Q: The target is a cold-shock protein from Altererythrobacter: MRVFGTVRGFDCEAGTGFLGPEIGGLLIPFRRIDVLRDNDAEIFKSQRLSYEVEETGCGGQQAVNLRIA

The starting binder is an antibody Fv: VH: EVQLVESGGGLVQPGGSLRLSCAASGFTLSNYNMHWVRQAPGKGLEWVAEFIDRSDITYYADSVKGRFTISADTSKNTAYLQMNSLRAEDTAVYYCARDIPPKPGELIMPYFEYWGQGTLVTVSS VL: DIQMTQSPSSLSASVGDRVTITCRASQSILNLLAWYQQKPGKAPKLLIYSASTLQSGVPSRFSGSRSGTDFTLTISSLQPEDFATYYCQQAYSVLLTFGQGTKVEIK

A model of the two together, with the target as the first chain:
Amino acid sequence: MRVFGTVRGFDCEAGTGFLGPEIGGLLIPFRRIDVLRDNDAEIFKSQRLSYEVEETGCGGQQAVNLRIA
Amino acid sequence: EVQLVESGGGLVQPGGSLRLSCAASGFTLSNYNMHWVRQAPGKGLEWVAEFIDRSDITYYADSVKGRFTISADTSKNTAYLQMNSLRAEDTAVYYCARDIPPKPGELIMPYFEYWGQGTLVTVSS
Amino acid sequence: DIQMTQSPSSLSASVGDRVTITCRASQSILNLLAWYQQKPGKAPKLLIYSASTLQSGVPSRFSGSRSGTDFTLTISSLQPEDFATYYCQQAYSVLLTFGQGTKVEIK
Repeated sequence: MRVFGTVRGFDCEAGTGFLGPEIGGLLIPFRRIDVLRDNDAEIFKSQRLSYEVEETGCGGQQAVNLRIA
Repeated sequence: EVQLVESGGGLVQPGGSLRLSCAASGFTLSNYNMHWVRQAPGKGLEWVAEFIDRSDITYYADSVKGRFTISADTSKNTAYLQMNSLRAEDTAVYYCARDIPPKPGELIMPYFEYWGQGTLVTVSS
Repeated sequence: DIQMTQSPSSLSASVGDRVTITCRASQSILNLLAWYQQKPGKAPKLLIYSASTLQSGVPSRFSGSRSGTDFTLTISSLQPEDFATYYCQQAYSVLLTFGQGTKVEIK
């Protein structure tokens, strides 16, 4: 199921960031390598992305299959 | 110089409406996230609302959701807070605030770097 | 909502004292916490973000630290201009919340 959120912050050296879900709630971590993007499109704060949520363990979540919306 | 100037506060009866303005200068509002934070007399800070101009997304505190609407007019470089169905517990100084822009190699979250001087809203019979 | 609980609610101190204020989060918030200073009749001022990073222009006597869900603001040698109320704020939820504040008063 695809959902939407906005980039709250992105550390370009670590290749990691956080999304604020559009429906609210806790921030969800994501990695640059999970972003499906065309030709080095830049990831920046406040950018809207679509994504899927994946469980990472006991209570943990991450965003995967991210696309610029 | 970055400045935020709130206006539109005043005395209003319960159930009434009021629109606050936050005039921005020294930066272009369109690339920043704007917030309203309020403080009841003698009390602490309470975050109220966020507007993300780049994606046109809003968030609200549960205490105001459905009653308040945050918006912006980029042609006037001004953010707004429309407050409807006002209650006595909405009495507060209302601040607008700008969060920190992103920096290369640094994870920056919504932290409030610049604040206005505040405008007082009093909801009383 | 993530609740932020500050302690103490108030304290009295003298110029030159070391002052420590704590803020506890109701759940893990990583290092996504800021500290603000507010003087009467004025807007808050950002002191520290990301738990321990000093905002530009803030004196080095201010520092922040984290241990799990406990966060500490320290003023190594209190100055006359530091008498104010201090607030913590979490940024791990889209619903931002502040602690209730700690008032630092002159003894």

Where do they meet?

A: The site spans target strands bearing Arg8, Phe18 and Ser46, a glycine-rich loop from Glu22 to Leu27, and another loop carrying Phe44 and Lys45. All structures and outcomes here are computational estimates, with none measured. Binder residues carry a VH or VL label, and unlabelled residues belong to the target. Numbering is sequential along each chain. Each design modifies the best so far, called the template.

Q: What happens with VH E50W and VH G105H?

A: VH Glu50, in CDR-H2, forms a salt bridge with Arg8, while VH Gly105, in CDR-H3, grazes Asp11, Cys12 and Glu13. The design scores far below the template. No reliable binding geometry emerges. Replacing the charge partner of Arg8 with a bulky ring is a plausible cause, though either change could contribute.

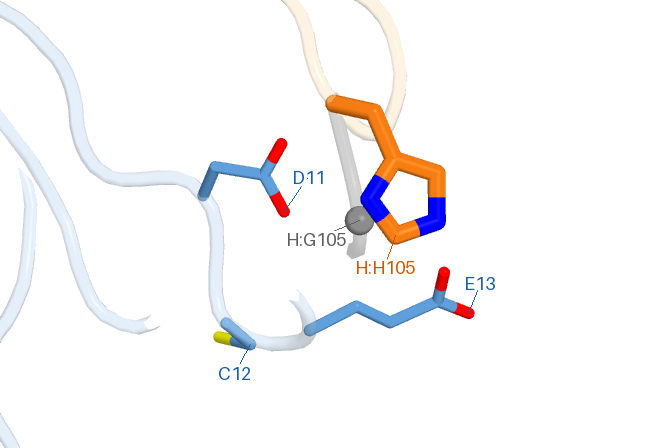
VH G105H beside target Asp11, Cys12 and Glu13, with the old residue gray, the new side chain orange and the target blue. In every panel, a dashed line is a polar contact in that particular model; the text counts only contacts that most of the models share.

Q: What about VL Y92M with VL V94E?

A: Both lie in CDR-L3. VL Tyr92 rests against Leu26, and VL Val94 against Gly20, Gly24 and Gly25. Their backbones hydrogen-bond to those of Leu27 and Gly25, respectively. The pair is computed to be strongly unfavorable, and the complex is too uncertain to read contacts from. A glutamate might be poorly accommodated against glycines, which offer no compensating charge.

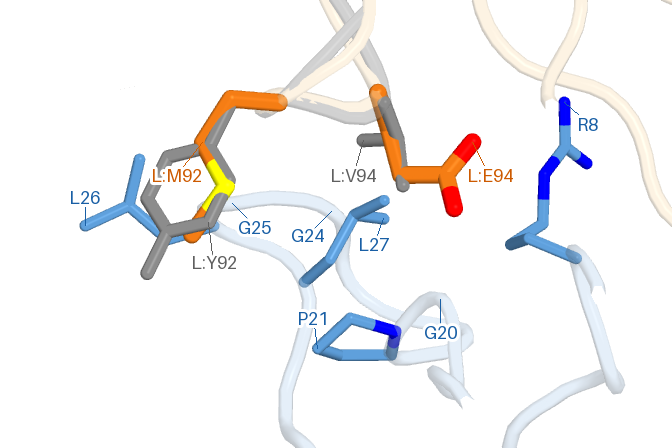
VL V94E and VL Y92M with target Gly20, Gly24, Gly25, Leu26 and Leu27.

Q: How do VH E50Y and VL S93T fare?

A: VH Glu50 pairs with Arg8, and VL Ser93, in CDR-L3, hydrogen-bonds to the Gly25 backbone. These changes are expected to reduce affinity sharply. Again the binder cannot be placed with confidence. Both designs that put an aromatic ring at VH position 50 fare badly, suggesting that the salt bridge matters, although neither isolates it.

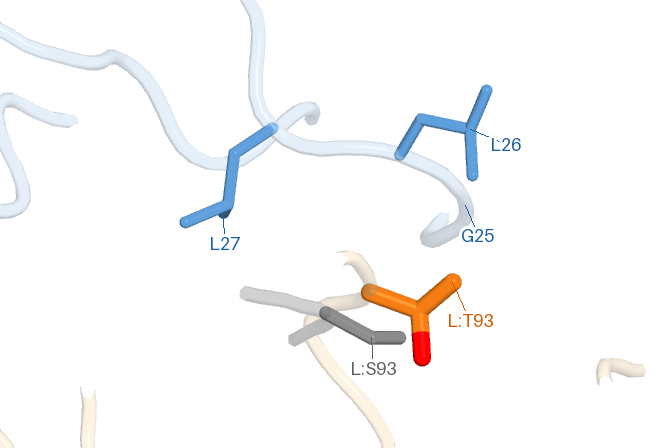
VL S93T near target Gly25, Leu26 and Leu27.

Q: And VH I100P with VL Y92G?

A: VH Ile100, in CDR-H3, hydrogen-bonds through its backbone to Lys45. VL Tyr92 has its contact with Leu26 and its backbone bond to Leu27. The design scores below the template. The backbone bonds survive at both positions, but VL Gly92 no longer covers Leu26. Lost nonpolar packing may explain the drop, though the proline could also play a part.

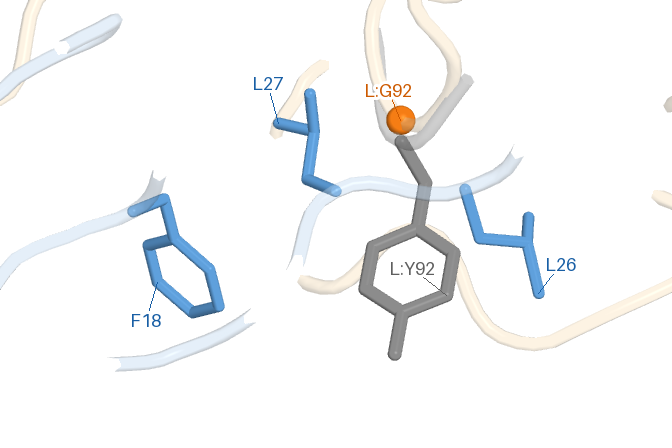
VL Y92G with target Phe18, Leu26 and Leu27.

Q: What do VH G105K and VL V94I do?

A: VH Gly105 skims Asp11 through Glu13, and VL Val94 fits against Gly20, Gly24 and Gly25. Predicted affinity is about unchanged, so the template stays. VH Lys105 reaches Glu13, and VH Ser55 now meets Arg48. VL Ile94 keeps the backbone bond to Gly25 but packs only against Gly20 and Gly24. A slightly larger aliphatic side chain seems tolerable there.

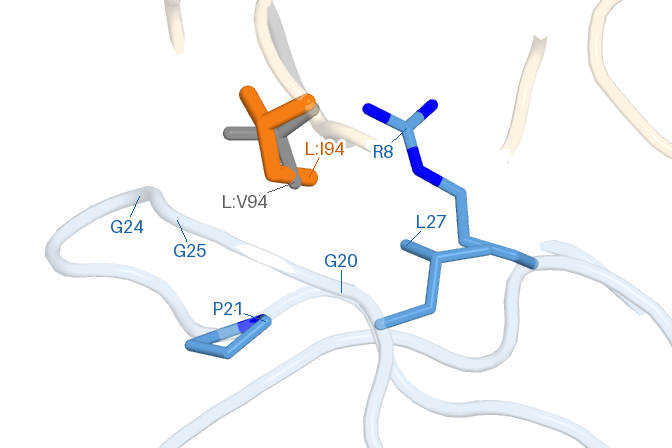
VL V94I among target Arg8, Gly20, Gly24 and Gly25.

Q: What comes of VL L30Y and VL V94Y?

A: VL Leu30, in CDR-L1, leans on Phe18, while VL Val94 sits against the target's glycines. The combination is computed to be highly unfavorable, with no dependable model of the complex. Since isoleucine is tolerated at VL position 94 and designs with glutamate or tyrosine fare badly, that spot may need a modest nonpolar residue. The accompanying changes leave this unproven.

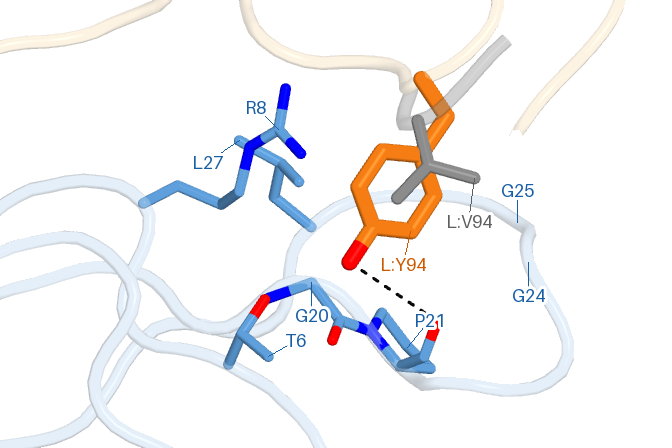
VL V94Y with target Arg8, Gly20, Pro21, Gly24 and Gly25.

Q: How about VH G105D with VL A91L?

A: VH Gly105 lies at the edge of Asp11 through Glu13, and VL Ala91, in CDR-L3, just brushes Leu27. The design scores level with the template and is not kept. VH Asp105 finds no stable partner, VL Leu91 still only brushes Leu27, and VH Ser55 picks up Arg48. VH position 105 appears to accept either charge, which casts more suspicion on VH E50W in the first design.

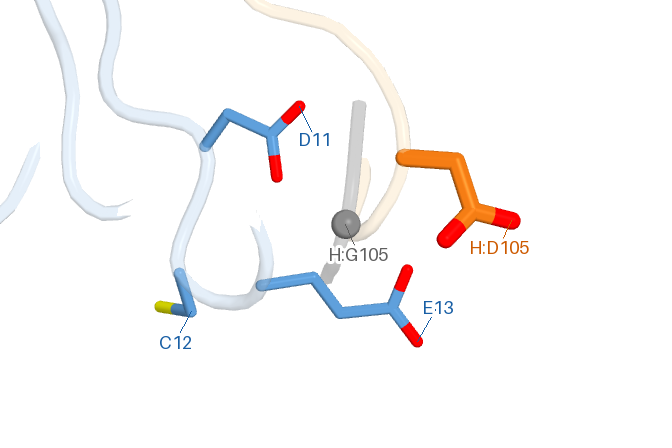
VH G105D near target Asp11, Cys12 and Glu13.

Q: What does VH P110N do alone?

A: VH Pro110, in CDR-H3, makes only glancing contact with Arg8. The change is expected to enhance affinity, and this design becomes the template. VH Asn110 lies against Arg8 and hydrogen-bonds to it, probably helping because its amide offers an acceptor that proline's ring lacks. Elsewhere, VL Val94 gains contact with Arg8 and VH Ser55 with Arg48, while VH Met109 trades packing against Leu27 for a backbone hydrogen bond to Lys45. Loop rearrangement may therefore contribute too.

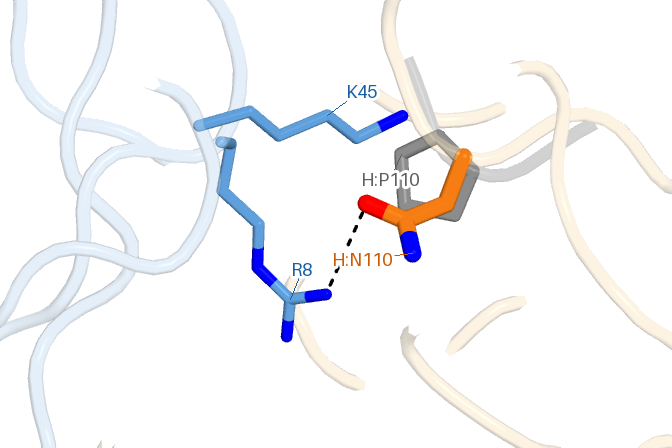
VH P110N with target Arg8 and Lys45.

Q: What about VH D99E and VL S93N?

A: VH Asp99, in CDR-H3, forms a salt bridge with Lys45, and VL Ser93 bonds to the Gly25 backbone. The design scores above the template, so both changes are carried forward. VH Glu99 keeps the bridge with a longer side chain, and VL Asn93 settles against Gly25 and Leu26.

Neighbors shift as well. VH Ser55 leaves Arg48 and hydrogen-bonds to the Ser46 backbone, VH Leu107 reaches Asp11, VH Ile108 replaces VH Met109 against Arg8, and VH Ile100 loses its bond to Lys45. The gain may reflect a better overall fit and cannot be assigned to either change.

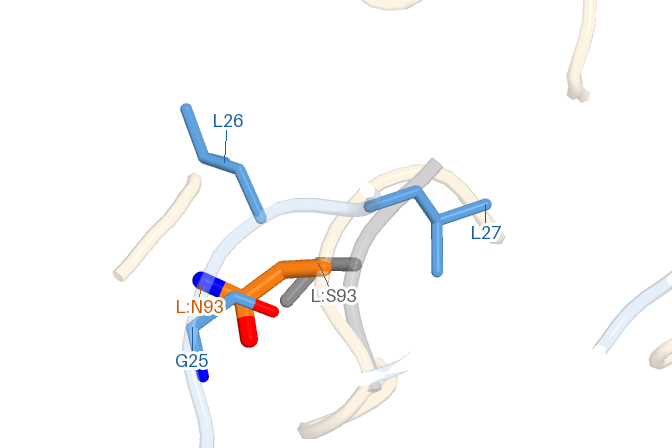
VL S93N beside target Gly25, Leu26 and Leu27.

Q: How do VH L107V and VL L32W compare with that template?

A: VH Leu107, in CDR-H3, covers Gly9, Phe10, Asp11 and Phe18, while VL Leu32, in CDR-L1, scarcely reaches Leu27. The pair is computed to be roughly neutral and is left behind. VL Trp32 packs against Phe18 and Leu27, but the shorter VH Val107 gives up Phe10 and Asp11. VH Ile108 also loses Phe18, VL Tyr92 its packing with Leu27, and VL Val94 its contact with Arg8. Gains and losses may cancel.

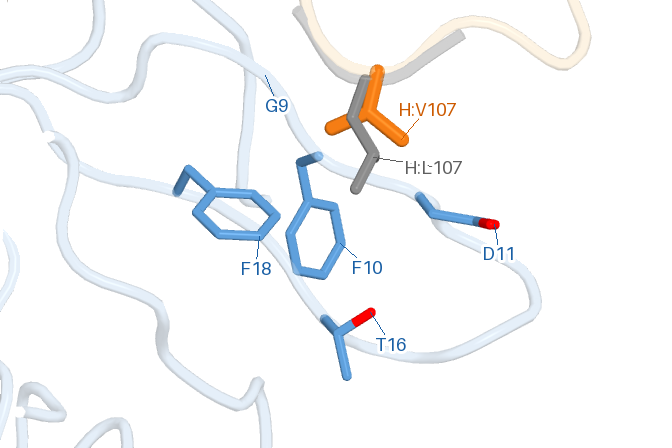
VH L107V with target Gly9, Phe10, Asp11 and Phe18.

Q: And VH R54V with VH M109N?

A: VH Arg54, in CDR-H2, lies against Phe44 and Ser46, and VH Met109 now has only marginal contact with Lys45. The design is computed to be favorable, and both changes enter the template. VH Val54 hardly engages Phe44 or Ser46, but VH Asn109 rests against Lys45 and hydrogen-bonds to it, and VL Leu95 meets Gly24. A polar partner plausibly suits the lysine. Removing a positive charge near it could also help.

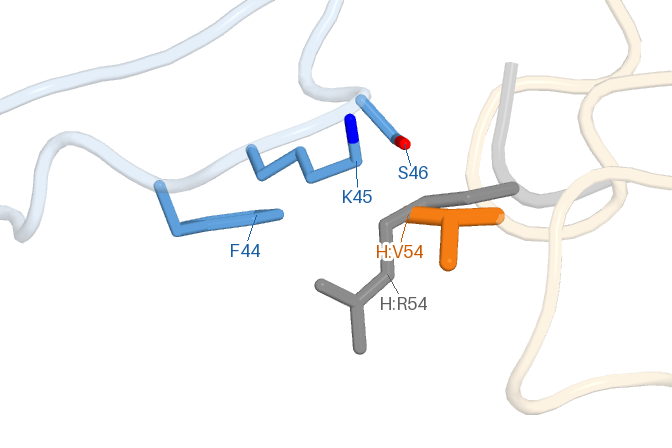
VH R54V near target Phe44, Lys45 and Ser46.

Q: What follows from VH S55M and VH N109S?

A: VH Ser55, in CDR-H2, hydrogen-bonds to the Ser46 backbone, and VH Asn109 both bonds to and packs against Lys45. These changes are expected to reduce affinity. VH Met55 touches Phe44 and Gln47 but lacks the hydrogen bond. VH Ser109 keeps its bond to Lys45 without the packing, and VL Leu95 loses Gly24. The methionine's new contacts apparently do not repay these losses.

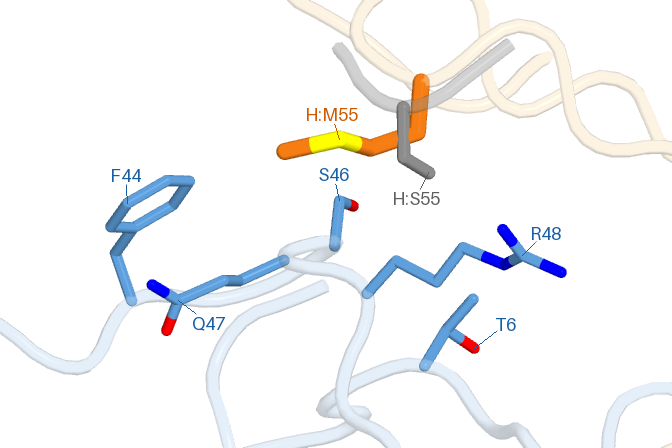
VH S55M with target Phe44, Ser46, Gln47 and Arg48.

Q: What is the effect of VH I52L?

A: VH Ile52, in CDR-H2, sits against Thr6 and Ser46. The design scores about the same as the template, which stays. Leucine touches the same residues, suggesting that nonpolar bulk matters more here than where the side chain branches.

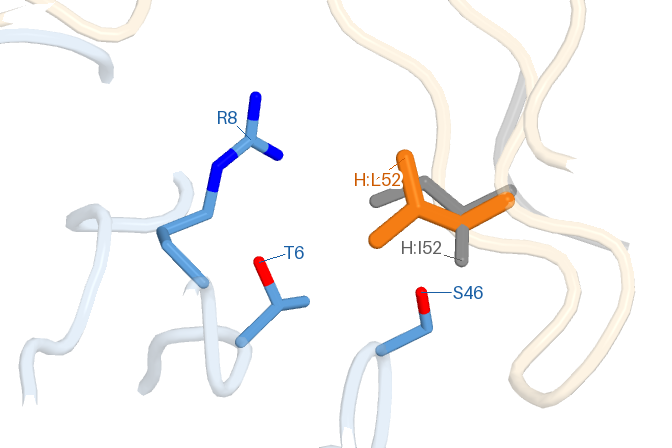
VH I52L beside target Thr6, Arg8 and Ser46.

Q: What about VH N109S by itself?

A: VH Asn109 offers Lys45 both packing and a hydrogen bond. Expected affinity is essentially unchanged, and the template keeps asparagine. Serine retains only the hydrogen bond, so the packing seems dispensable. This points to VH S55M as the likely liability when the two changes are combined.

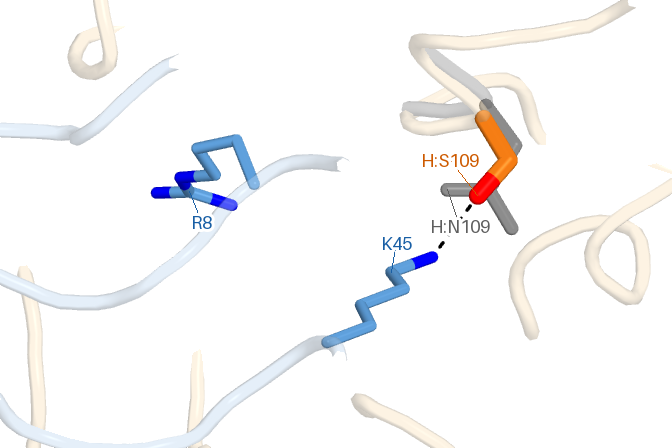
VH N109S with target Arg8 and Lys45.

Q: How do VH N33V and VH I108P turn out?

A: VH Asn33, in CDR-H1, hydrogen-bonds to Ser46, and VH Ile108, in CDR-H3, nestles against Arg8, Phe18 and Leu27. The design scores far below the template. VH Val33 loses the hydrogen bond, while VH Pro108 keeps the isoleucine's partners. VH Leu107 slips off Gly9 and Phe10, and VH Tyr59 loses its bond to the Pro21 backbone, although VH Pro102 gains Lys45 and VL Leu30 gains Phe18. The missing polar contact, a loop distorted by proline, or both could be responsible.

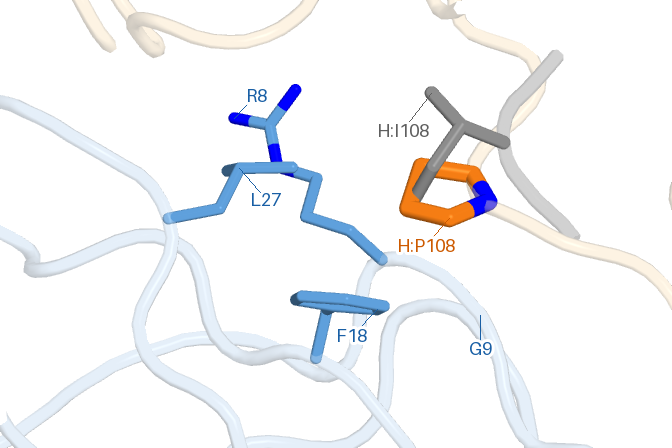
VH I108P among target Arg8, Gly9, Phe18 and Leu27.

Q: And VH N110T with VL N93M?

A: In the current template, VH Asn110 only skirts Arg8 and Lys45. VL Asn93 lies against Gly25 and Leu26 and now hydrogen-bonds to the Gly25 backbone. The pair is computed to be unfavorable. VH Thr110 grazes Arg8, and VL Met93 keeps the packing without the hydrogen bond. VH Tyr59 also loses its bond to Pro21, VL Gln27 its contact with Leu26, and VL Val94 its contact with Arg8. Poorer pairing with the target's backbone is a plausible cause, but neither change is isolated.

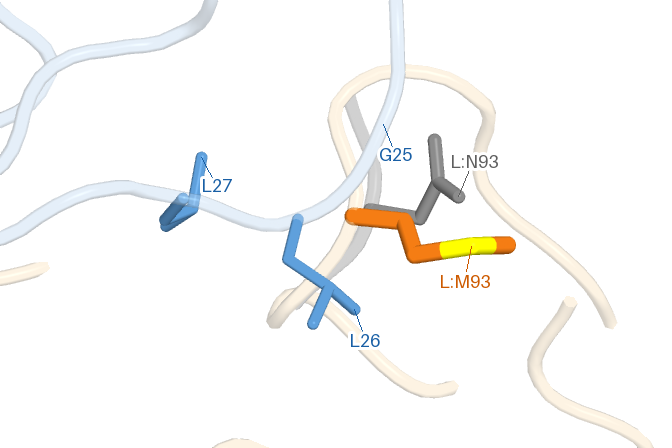
VL N93M beside target Gly25, Leu26 and Leu27.

Q: Which design is best overall?

A: It carries VH R54V, VH D99E, VH M109N, VH P110N and VL S93N. It scores far above the starting design, and its interface is predicted with confidence.

Its sequence is: VH: EVQLVESGGGLVQPGGSLRLSCAASGFTLSNYNMHWVRQAPGKGLEWVAEFIDVSDITYYADSVKGRFTISADTSKNTAYLQMNSLRAEDTAVYYCAREIPPKPGELINNYFEYWGQGTLVTVSS VL: DIQMTQSPSSLSASVGDRVTITCRASQSILNLLAWYQQKPGKAPKLLIYSASTLQSGVPSRFSGSRSGTDFTLTISSLQPEDFATYYCQQAYNVLLTFGQGTKVEIK

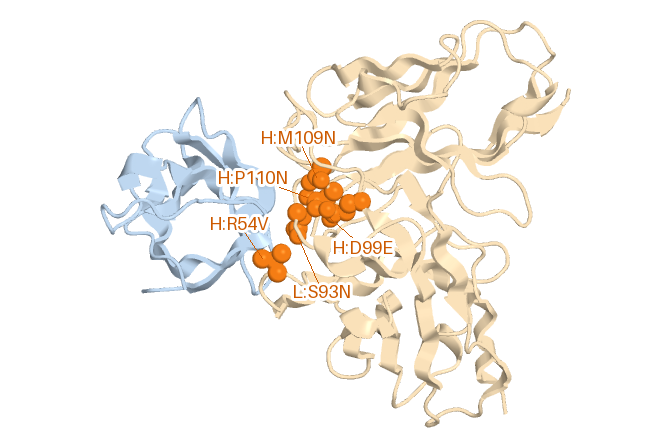
The whole final complex, with the target pale blue, the binder pale orange and the side chains that differ from the start as orange spheres.

Q: What does this target want from a binder?

A: The predictions favor acidic partners for its basic residues, with VH Glu50 at Arg8 and VH Glu99 at Lys45. Nearby, they favor asparagine over proline at VH position 110 and a small hydrogen-bonding residue, asparagine or serine, at VH position 109. Polar groups also anchor the modelled interface elsewhere: VH Asn33 and VH Ser55 at Ser46, VH Tyr59 at Thr6 and the backbone of Gly20 and Pro21, and VL Asn93 at Gly25.

For packing, they favor VH Leu107 and VH Ile108 around Phe18, isoleucine or leucine at VH position 52, VL Tyr92 over Leu26 and Leu27, and valine or isoleucine at VL position 94 against the glycines.

Mostly on the evidence of paired changes, the predictions argue against aromatic rings at VH position 50, glutamate or tyrosine at VL position 94, glycine at VL position 92 and proline at VH position 108. They also disfavor replacing the hydrogen-bonding side chains at VH positions 33 and 55 or VL position 93 with nonpolar ones.